# Designing a minibinder against a YubB ferredoxin-like domain

The target is the YubB ferredoxin-like domain-containing protein from Megasphaera.

Target sequence: MANHVQNVLLVERQATQAVRKYVQRPENLFDFTTILPLSNASLEEKIRCWGTKENAMGAVFHKEDGSFSFQTLNAPPLPVIEQLSKKFPNCTFTLRWADEGGGICGEAAYRNGYEQYSLYPADGTRWQEELYELCWGQPMYIEGVNQPCKN

Starting binder: MKKLKKRKLKVVYDDDGSIEEFDYDDDDFIIEYIKSIAKKKGYNRFYVTEDEDGNLILRPIKK

Structure prediction before any mutation:
Amino acid sequence: MANHVQNVLLVERQATQAVRKYVQRPENLFDFTTILPLSNASLEEKIRCWGTKENAMGAVFHKEDGSFSFQTLNAPPLPVIEQLSKKFPNCTFTLRWADEGGGICGEAAYRNGYEQYSLYPADGTRWQEELYELCWGQPMYIEGVNQPCKN
Amino acid sequence: MKKLKKRKLKVVYDDDGSIEEFDYDDDDFIIEYIKSIAKKKGYNRFYVTEDEDGNLILRPIKK
């Protein structure tokens, strides 16, 4: 059973419309094939070239902050974001991701094909919890370990 | 009256063992500091941990 990774990609405001037009297809608002086309690719080729085994799923564009959200299987699509940054070399692209359990999480920024920085939080850190909440829209930790702050 | 505990960002450089510490109150400061380190010192990858007091520890990693 595949593990879903939620991705949130922030695009600089001056480029959001151009990037939207570049990456969208009728069935997918963030289609990896526009960025790194693959023809009849095997699973191994997708993992090597895209960093993940399937195209983006459930892509949404968020007008309020100019970000995309989409899911991938087992890993974030870092090579795809790196390549996208080459197409828009004056823009920084920031990807944040967290899987369903939060154990696969991180943040990386790319500009003109170069990693500007990347962060890999350890389990149990606030950074992990914040990435999870950003990606999934809900707290990471389990209800029932709450302490009563006010009763 | 309840006061929030101040948090520290610690940057531990494994190369020479040096440590930098800063008080911080939001994550935007951390990101801007990381960008500054990446530009000035050439570290672009960071492992993030927490100590027992909840302070964030950045461990720059060479690529």
């Amino acid at each position: 059973m595949a593990n879903h990774v939620q991705n949130v990609l922030l695009v600089e405001r001056q480029a959001t419309q151009a990037v939207r037009k570049y990456v969208q297809r009728p069935e997918n608002l963030f289609d990896f094939t526009t960025i790194l086309p693959l023809s009849n690719a095997s699973l191994e080729e997708k993992i090597r070239c895209w960093g993940t085994k399937e195209n983006a799923m459930g892509a949404v564009f968020h007008k309020e902050d100019g970000s995309f959200s989409f899911q991938t299987l087992n890993a974030p699509p870092l090579p795809v974001i790196e390549q996208l940054s080459k197409k828009f070399p004056n823009c920084t692209f920031t990807l944040r991701w967290a899987d369903e359990g939060g154990g696969i999480c991180g943040e990386a920024a790319y500009r003109n094909g170069y990693e500007q920085y990347s962060l890999y939080p350890a389990d149990g850190t606030r950074w992990q919890e914040e990435l999870y909440e950003l990606c999934w829209g809900q707290p990471m930790y389990i209800e029932g370990v709450n302490q009563p702050c006010k009763n | 009256m309840k006061k929030l505990k101040k948090r520290k960002l610690k940057v531990v450089y494994d190369d020479d063992g040096s440590i930098e510490e800063f008080d911080y109150d939001d994550d935007d400061f951390i990101i801007e500091y990381i960008k500054s380190i990446a530009k000035k010192k050439g570290y672009n990858r960071f492992y993030v941990t927490e100590d027992e007091d909840g302070n964030l520890i950045l461990r720059p990693i060479k690529k």

All the structures and binding outcomes described here are computed, and none has been measured.

## The strand edge and a loop near target R126

Trial 1. What does the swap R45E do? Binder R45, on strand 3, forms a salt bridge with target E115, hydrogen-bonds to target S118 and rests against target Y120.

Prediction: Predicted binding is essentially unchanged, so the starting design remains the reference, the best design so far and the one each trial builds on. E45 keeps only the Y120 contact. Since even charge reversal is tolerated, the salt bridge probably contributes little.

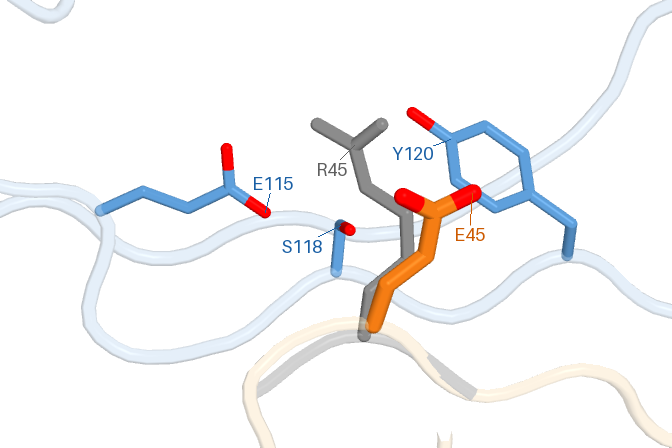
R45E beside target E115, S118 and Y120, with the old side chain in gray, the new one in orange and target residues in blue. Dashes in these pictures mark polar contacts in a single prediction; the text goes by what most predictions agree on, which may be fewer bonds.

Trial 2. How does Y24F fare? It removes the hydroxyl from a binder loop tyrosine that hydrogen-bonds to target R126.

Prediction: Predicted affinity stays about level, and the reference stands. F24 has no lasting contact with the target, while binder R45 gains packing against target E115. The hydrogen bond appears dispensable.

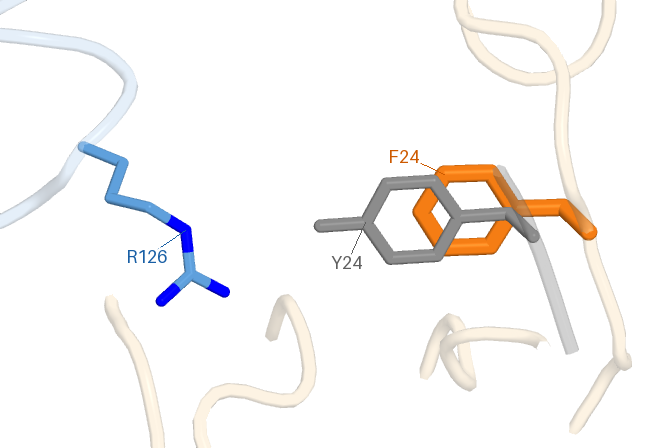
Y24F beside target R126.

Trial 3. What follows from D27E/F46L/K63F? Binder D27, on helix 1, lies against target W127, near the like charge of target E130. Binder F46 pairs its backbone with target S118 and Y120, and binder K63 grazes target E115.

Prediction: This is a far poorer predicted binder, and it is set aside. It cannot be placed reliably on the target, so its contacts are unknown. E27 retains the negative charge and L46 removes a ring from the pairing strand, but no single swap can be blamed.

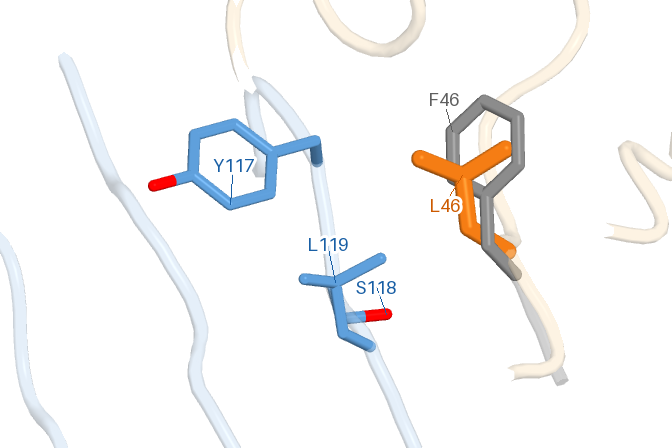
F46L, with the variant laid onto the earlier design's pose, near target Y117, S118 and L119.

Trial 4. What is the effect of E50F? Binder E50, on strand 3, contacts target T125 and R126, forming both a salt bridge with R126 and a hydrogen bond to its backbone.

Prediction: The swap is predicted to impair binding, so E50 stays. No dependable bound arrangement emerges. A phenyl ring can supply neither of the carboxylate's polar interactions, which is a likely reason.

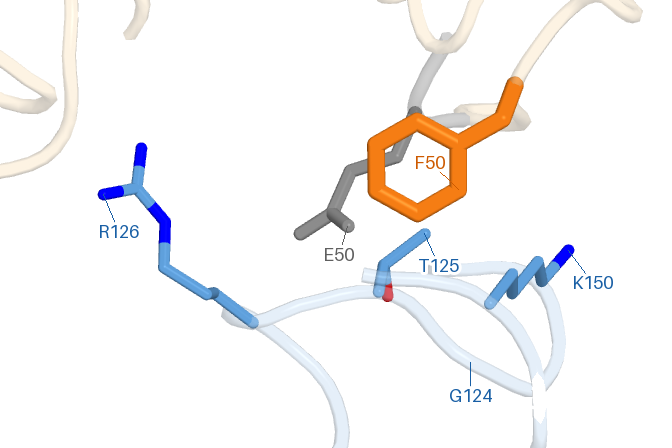
E50F with target G124, T125, R126 and K150.

Trial 5. What about R45K? It keeps the positive charge of the binder arginine that reaches target E115, S118 and Y120.

Prediction: There is no appreciable change in predicted binding, and the swap is not carried forward. K45 retains only the packing against Y120. Opposite charges give similar outcomes here, suggesting that charge matters little at this position.

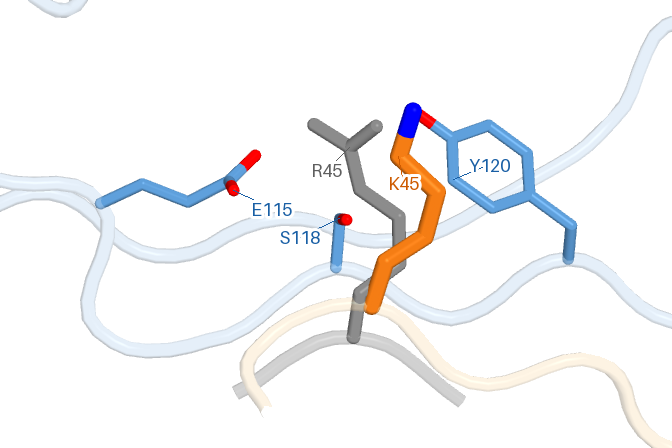
R45K beside target E115, S118 and Y120.

## Helix 1 and the pairing strand

Trial 6. How does D27S/K35P/V48I compare with the reference? Binder D27 sits by target W127 and E130, and binder K35 leans on target Y117. Binder V48 touches target L119 and P121 and shares backbone hydrogen bonds with target Y120 and A122.

Prediction: Predicted affinity decreases, and the reference holds. The variant's position on the target is uncertain. Proline lacks the backbone NH that a helix uses, so K35P may distort helix 1, though its effect is not isolated.

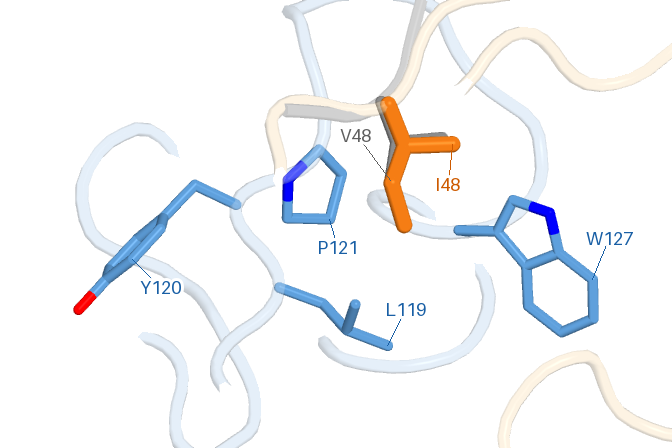
V48I among target L119, Y120, P121 and W127.

Trial 7. What happens with R45Q? A neutral amide replaces the charged binder side chain that contacts target E115, S118 and Y120.

Prediction: Predicted binding is much the same, and the reference keeps R45. Q45 only brushes target E115 and S118. With acidic, basic and neutral replacements all tolerated, this side chain seems to carry little of the interface.

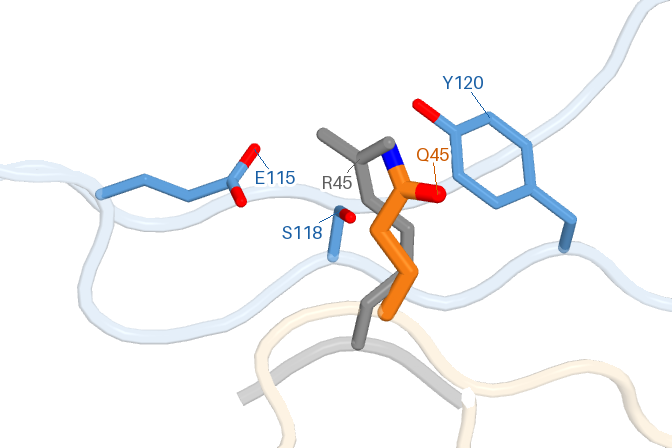
R45Q beside target E115, S118 and Y120.

Trial 8. What does I31E/Y47L/V48I do? Binder I31 nestles against target Y117 and W127, and binder Y47 against target Y120 and A122. Binder V48 contacts target L119 and P121 while pairing with the target backbone.

Prediction: Predicted binding is greatly reduced, and the swaps are dropped. The model finds no trustworthy complex. Placing a carboxylate where a hydrophobic side chain meets aromatic rings is plausibly costly, although the strand swaps may contribute too.

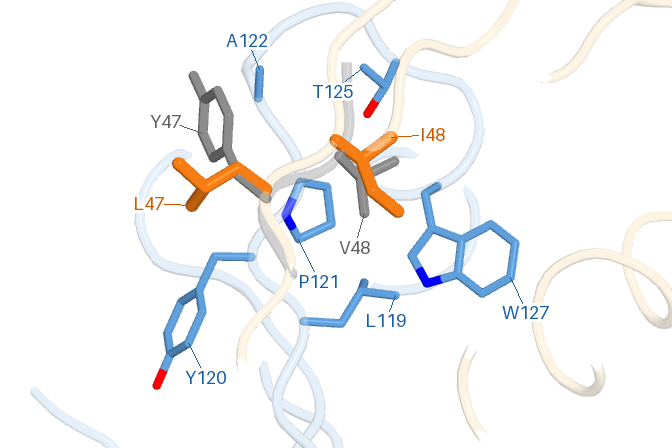
V48I and Y47L with target L119, Y120, P121, A122, T125 and W127.

Trial 9. Where does I34V/Y47H/E50I lead? Binder I34 touches target Y117 and L119, and binder Y47 touches target Y120 and A122. Binder E50 lies against target T125 and makes polar bonds to target R126.

Prediction: The variant is a poorer predicted binder and is not kept. Its contacts cannot be read with confidence. As with E50F, losing the carboxylate may be responsible, but the smaller side chains at 34 and 47 could also matter.

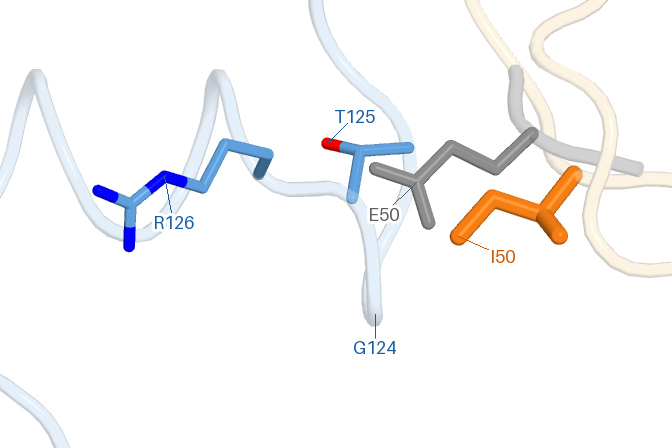
E50I with target G124, T125 and R126.

Trial 10. What comes of I34K/N44Q/F46Y? Binder I34 rests on target Y117 and L119. Binder N44 hydrogen-bonds to target E115 and the backbone of target S118, while binder F46 pairs with target S118 and Y120.

Prediction: Predicted affinity decreases sharply, leaving the reference in place. The binding geometry is unresolved. A charge in the hydrophobic contact at 34 is one possible cause, and the added hydroxyl at 46 is another.

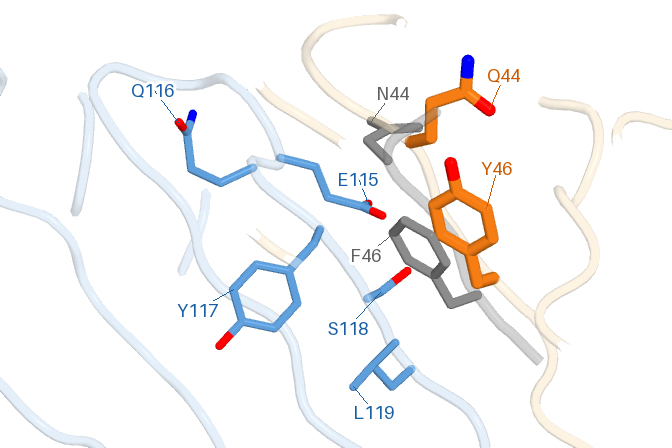
F46Y and N44Q along target E115, Q116, Y117, S118 and L119.

## Around target W127

Trial 11. What does D27F change? The binder's aspartate sits against target W127, close to the negative charge of target E130.

Prediction: This is a far better predicted binder, and it becomes the reference. F27 packs against target R126, W127 and E130. The swap probably both relieves charge repulsion and covers this part of the target helix with a broad nonpolar surface.

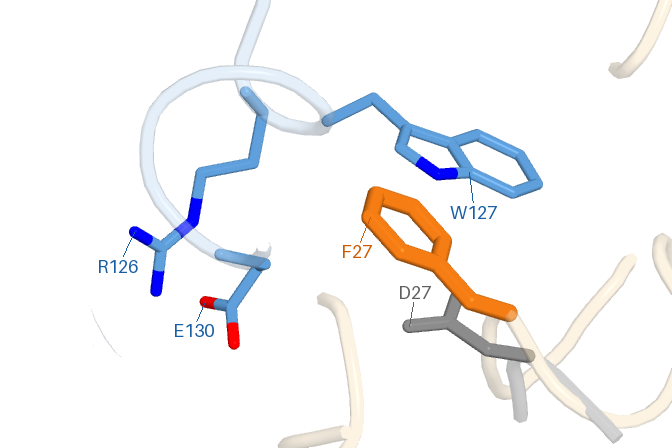
D27F with target R126, W127 and E130.

Trial 12. How does F22P/F27D/I30L fare? Binder F22, on strand 2, has no persistent target contact. Binder F27 meets target R126, W127 and E130, and binder I30 also touches W127.

Prediction: The combination is predicted to impair binding severely and is discarded. No reliable placement is found. Restoring aspartate presumably undoes the gain from D27F, and proline may additionally disturb strand 2.

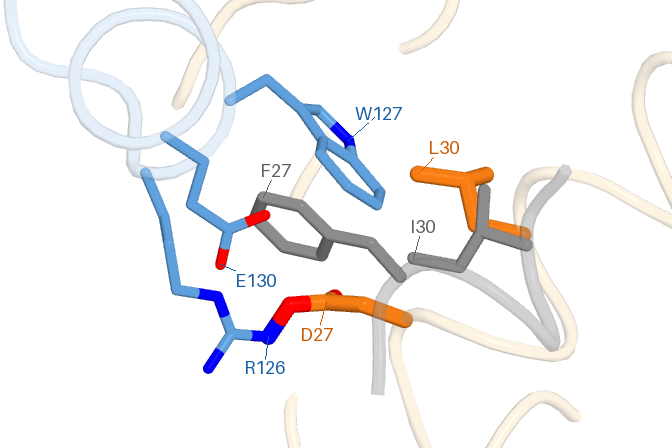
F27D and I30L with target R126, W127 and E130.

Trial 13. What about F27L/N44G/L56Q? Binder F27 covers target R126, W127 and E130, binder N44 pairs with the backbone of target S118, and binder L56, on strand 4, touches target W127.

Prediction: Predicted affinity hardly moves, and the reference is retained. L27 contacts target E130 and L131, with a backbone hydrogen bond to E130. G44 preserves the pairing, and Q56 still touches W127 while hydrogen-bonding to the backbone of target R126. Leucine may be an adequate hydrophobic substitute at 27, though the swaps could offset one another.

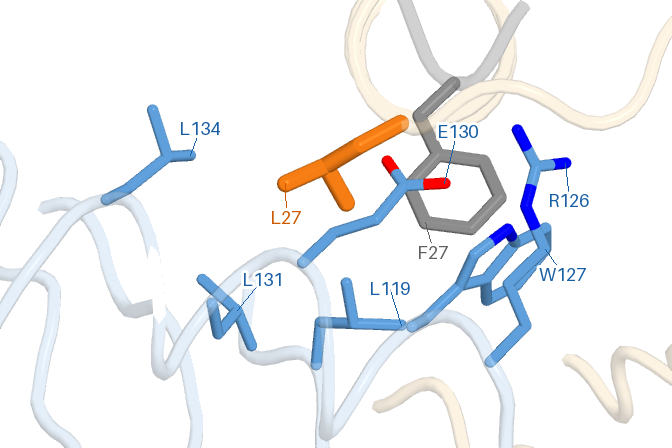
F27L with target L119, R126, W127, E130, L131 and L134.

## The target strand and the binder's periphery

Trial 14. What is the effect of M1A/N44Y/V48I? Binder M1 makes no stable target contact. Binder N44 pairs with target S118, and binder V48 pairs with target Y120 and A122 while touching target L119 and P121.

Prediction: Predicted binding is about the same, so the swaps are left behind. The backbone bonds persist, Y44 adds packing against target E115, and I48 reaches target W127. V48I is tolerated here, hinting that its companion swaps account for the losses in trials 6 and 8.

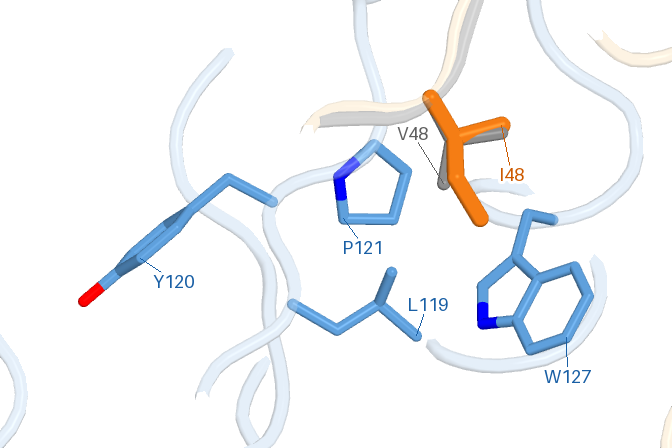
V48I among target L119, Y120, P121 and W127.

Trial 15. What happens with M1N/K35M/N44L? Binder M1 has no regular partner on the target, binder K35 leans on target Y117, and binder N44 pairs with target S118.

Prediction: Predicted binding is reduced, and the reference stands. N1 stays free, M35 still meets Y117, and L44 keeps its backbone bond while touching target E115. Among other shifts, binder F46 loses its packing against target L119, but the contacts do not clearly explain the decline.

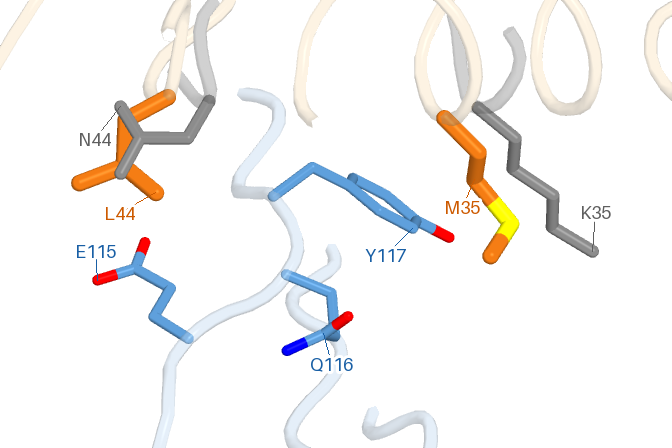
N44L and K35M with target E115, Q116 and Y117.

Trial 16. What does F22M/D53N/L58M do? Neither binder F22 nor the binder loop residue D53 holds a target contact, and binder L58, on strand 4, only skims target L119.

Prediction: Predicted affinity increases, and this variant becomes the reference. None of the new side chains engages the target steadily. Elsewhere, binder I31 gains packing against target Y117, and binder Y24 and E50 gain polar bonds to target R126. Those same gains accompany the decline in trial 15, so they cannot by themselves explain this result.

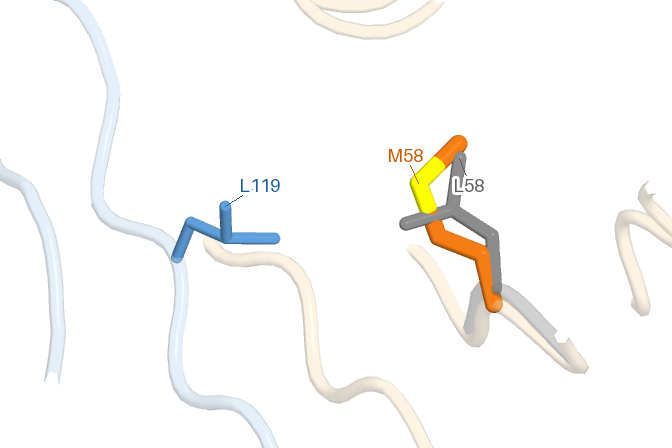
L58M near target L119.

Trial 17. How does I30V/A38G/R45K compare? Binder I30 rests on target W127, binder A38 grazes target Q116, and binder R45 forms a salt bridge with target E115.

Prediction: Together the swaps are predicted to improve binding, and all pass into the reference. V30 keeps the W127 contact, G38 has no steady partner, and K45 both packs against and salt-bridges E115. Binder I34, Y47 and V48 gain packing against target L119, A122 and Y120, respectively. Smaller helix side chains may let the binder settle closer, but no swap is isolated.

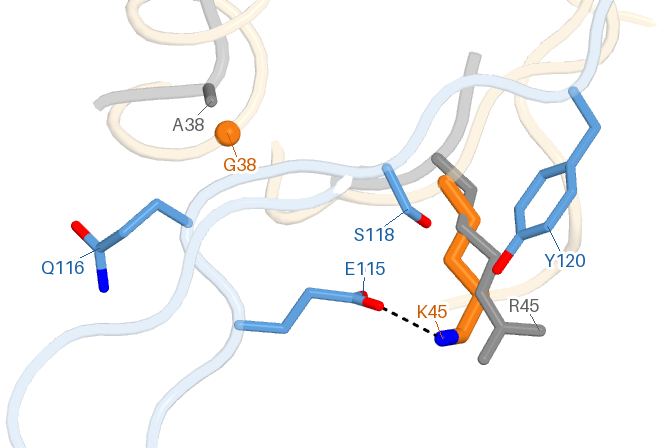
R45K and A38G with target E115, Q116, S118 and Y120.

Trial 18. What follows from I61S? Binder I61, in a loop, makes only glancing contact with target Y120.

Prediction: Predicted binding is effectively unchanged, and the reference keeps I61. S61 has no lasting target contact, and a few contacts along the pairing strand come and go. The position seems peripheral.

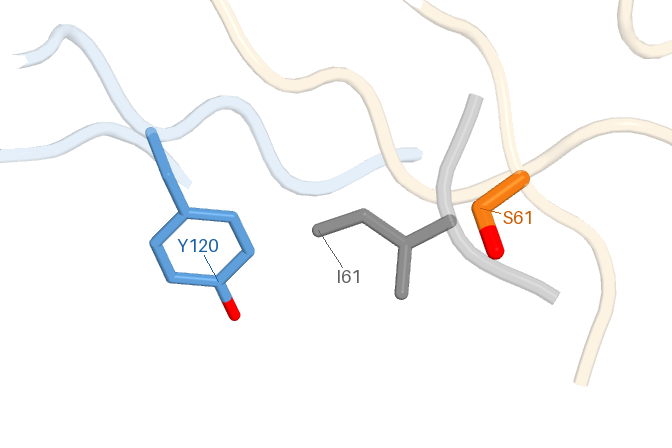
I61S near target Y120.

## The whole interface

The best design overall comes from trial 17. It carries F22M/D27F/I30V/A38G/R45K/D53N/L58M and is a far better predicted binder than the start.

Final binder: MKKLKKRKLKVVYDDDGSIEEMDYDDFDFVIEYIKSIGKKKGYNKFYVTEDENGNLIMRPIKK

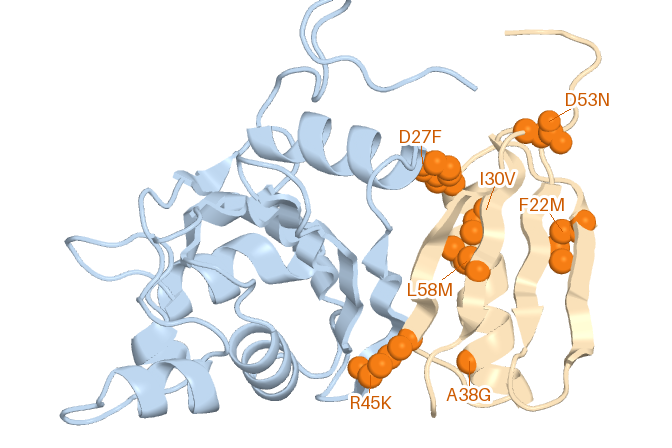
The final complex, with the target in pale blue, the binder in pale orange and side chains that differ from the start as orange spheres.

The predictions favor a binder that pairs its backbone with the target's strand edge, through binder positions 44, 46 and 48 against target S118, Y120 and A122. Alongside it, largely hydrophobic side chains at binder 27, 30, 31, 34, 46, 48 and 56 cover target Y117, L119 and W127, joined by binder M58 in the final model. The clearest single gain comes from phenylalanine in place of aspartate at 27. Glutamate is favored at 50, where it meets target T125 and R126, whereas 45 accepts polar side chains of either charge or none.

The predictions argue against an acidic residue at binder 27 and a hydrophobic replacement at 50. More tentatively, because these swaps appear only in combinations, they also disfavor charges at 31 and 34 and proline within helix 1 or strand 2.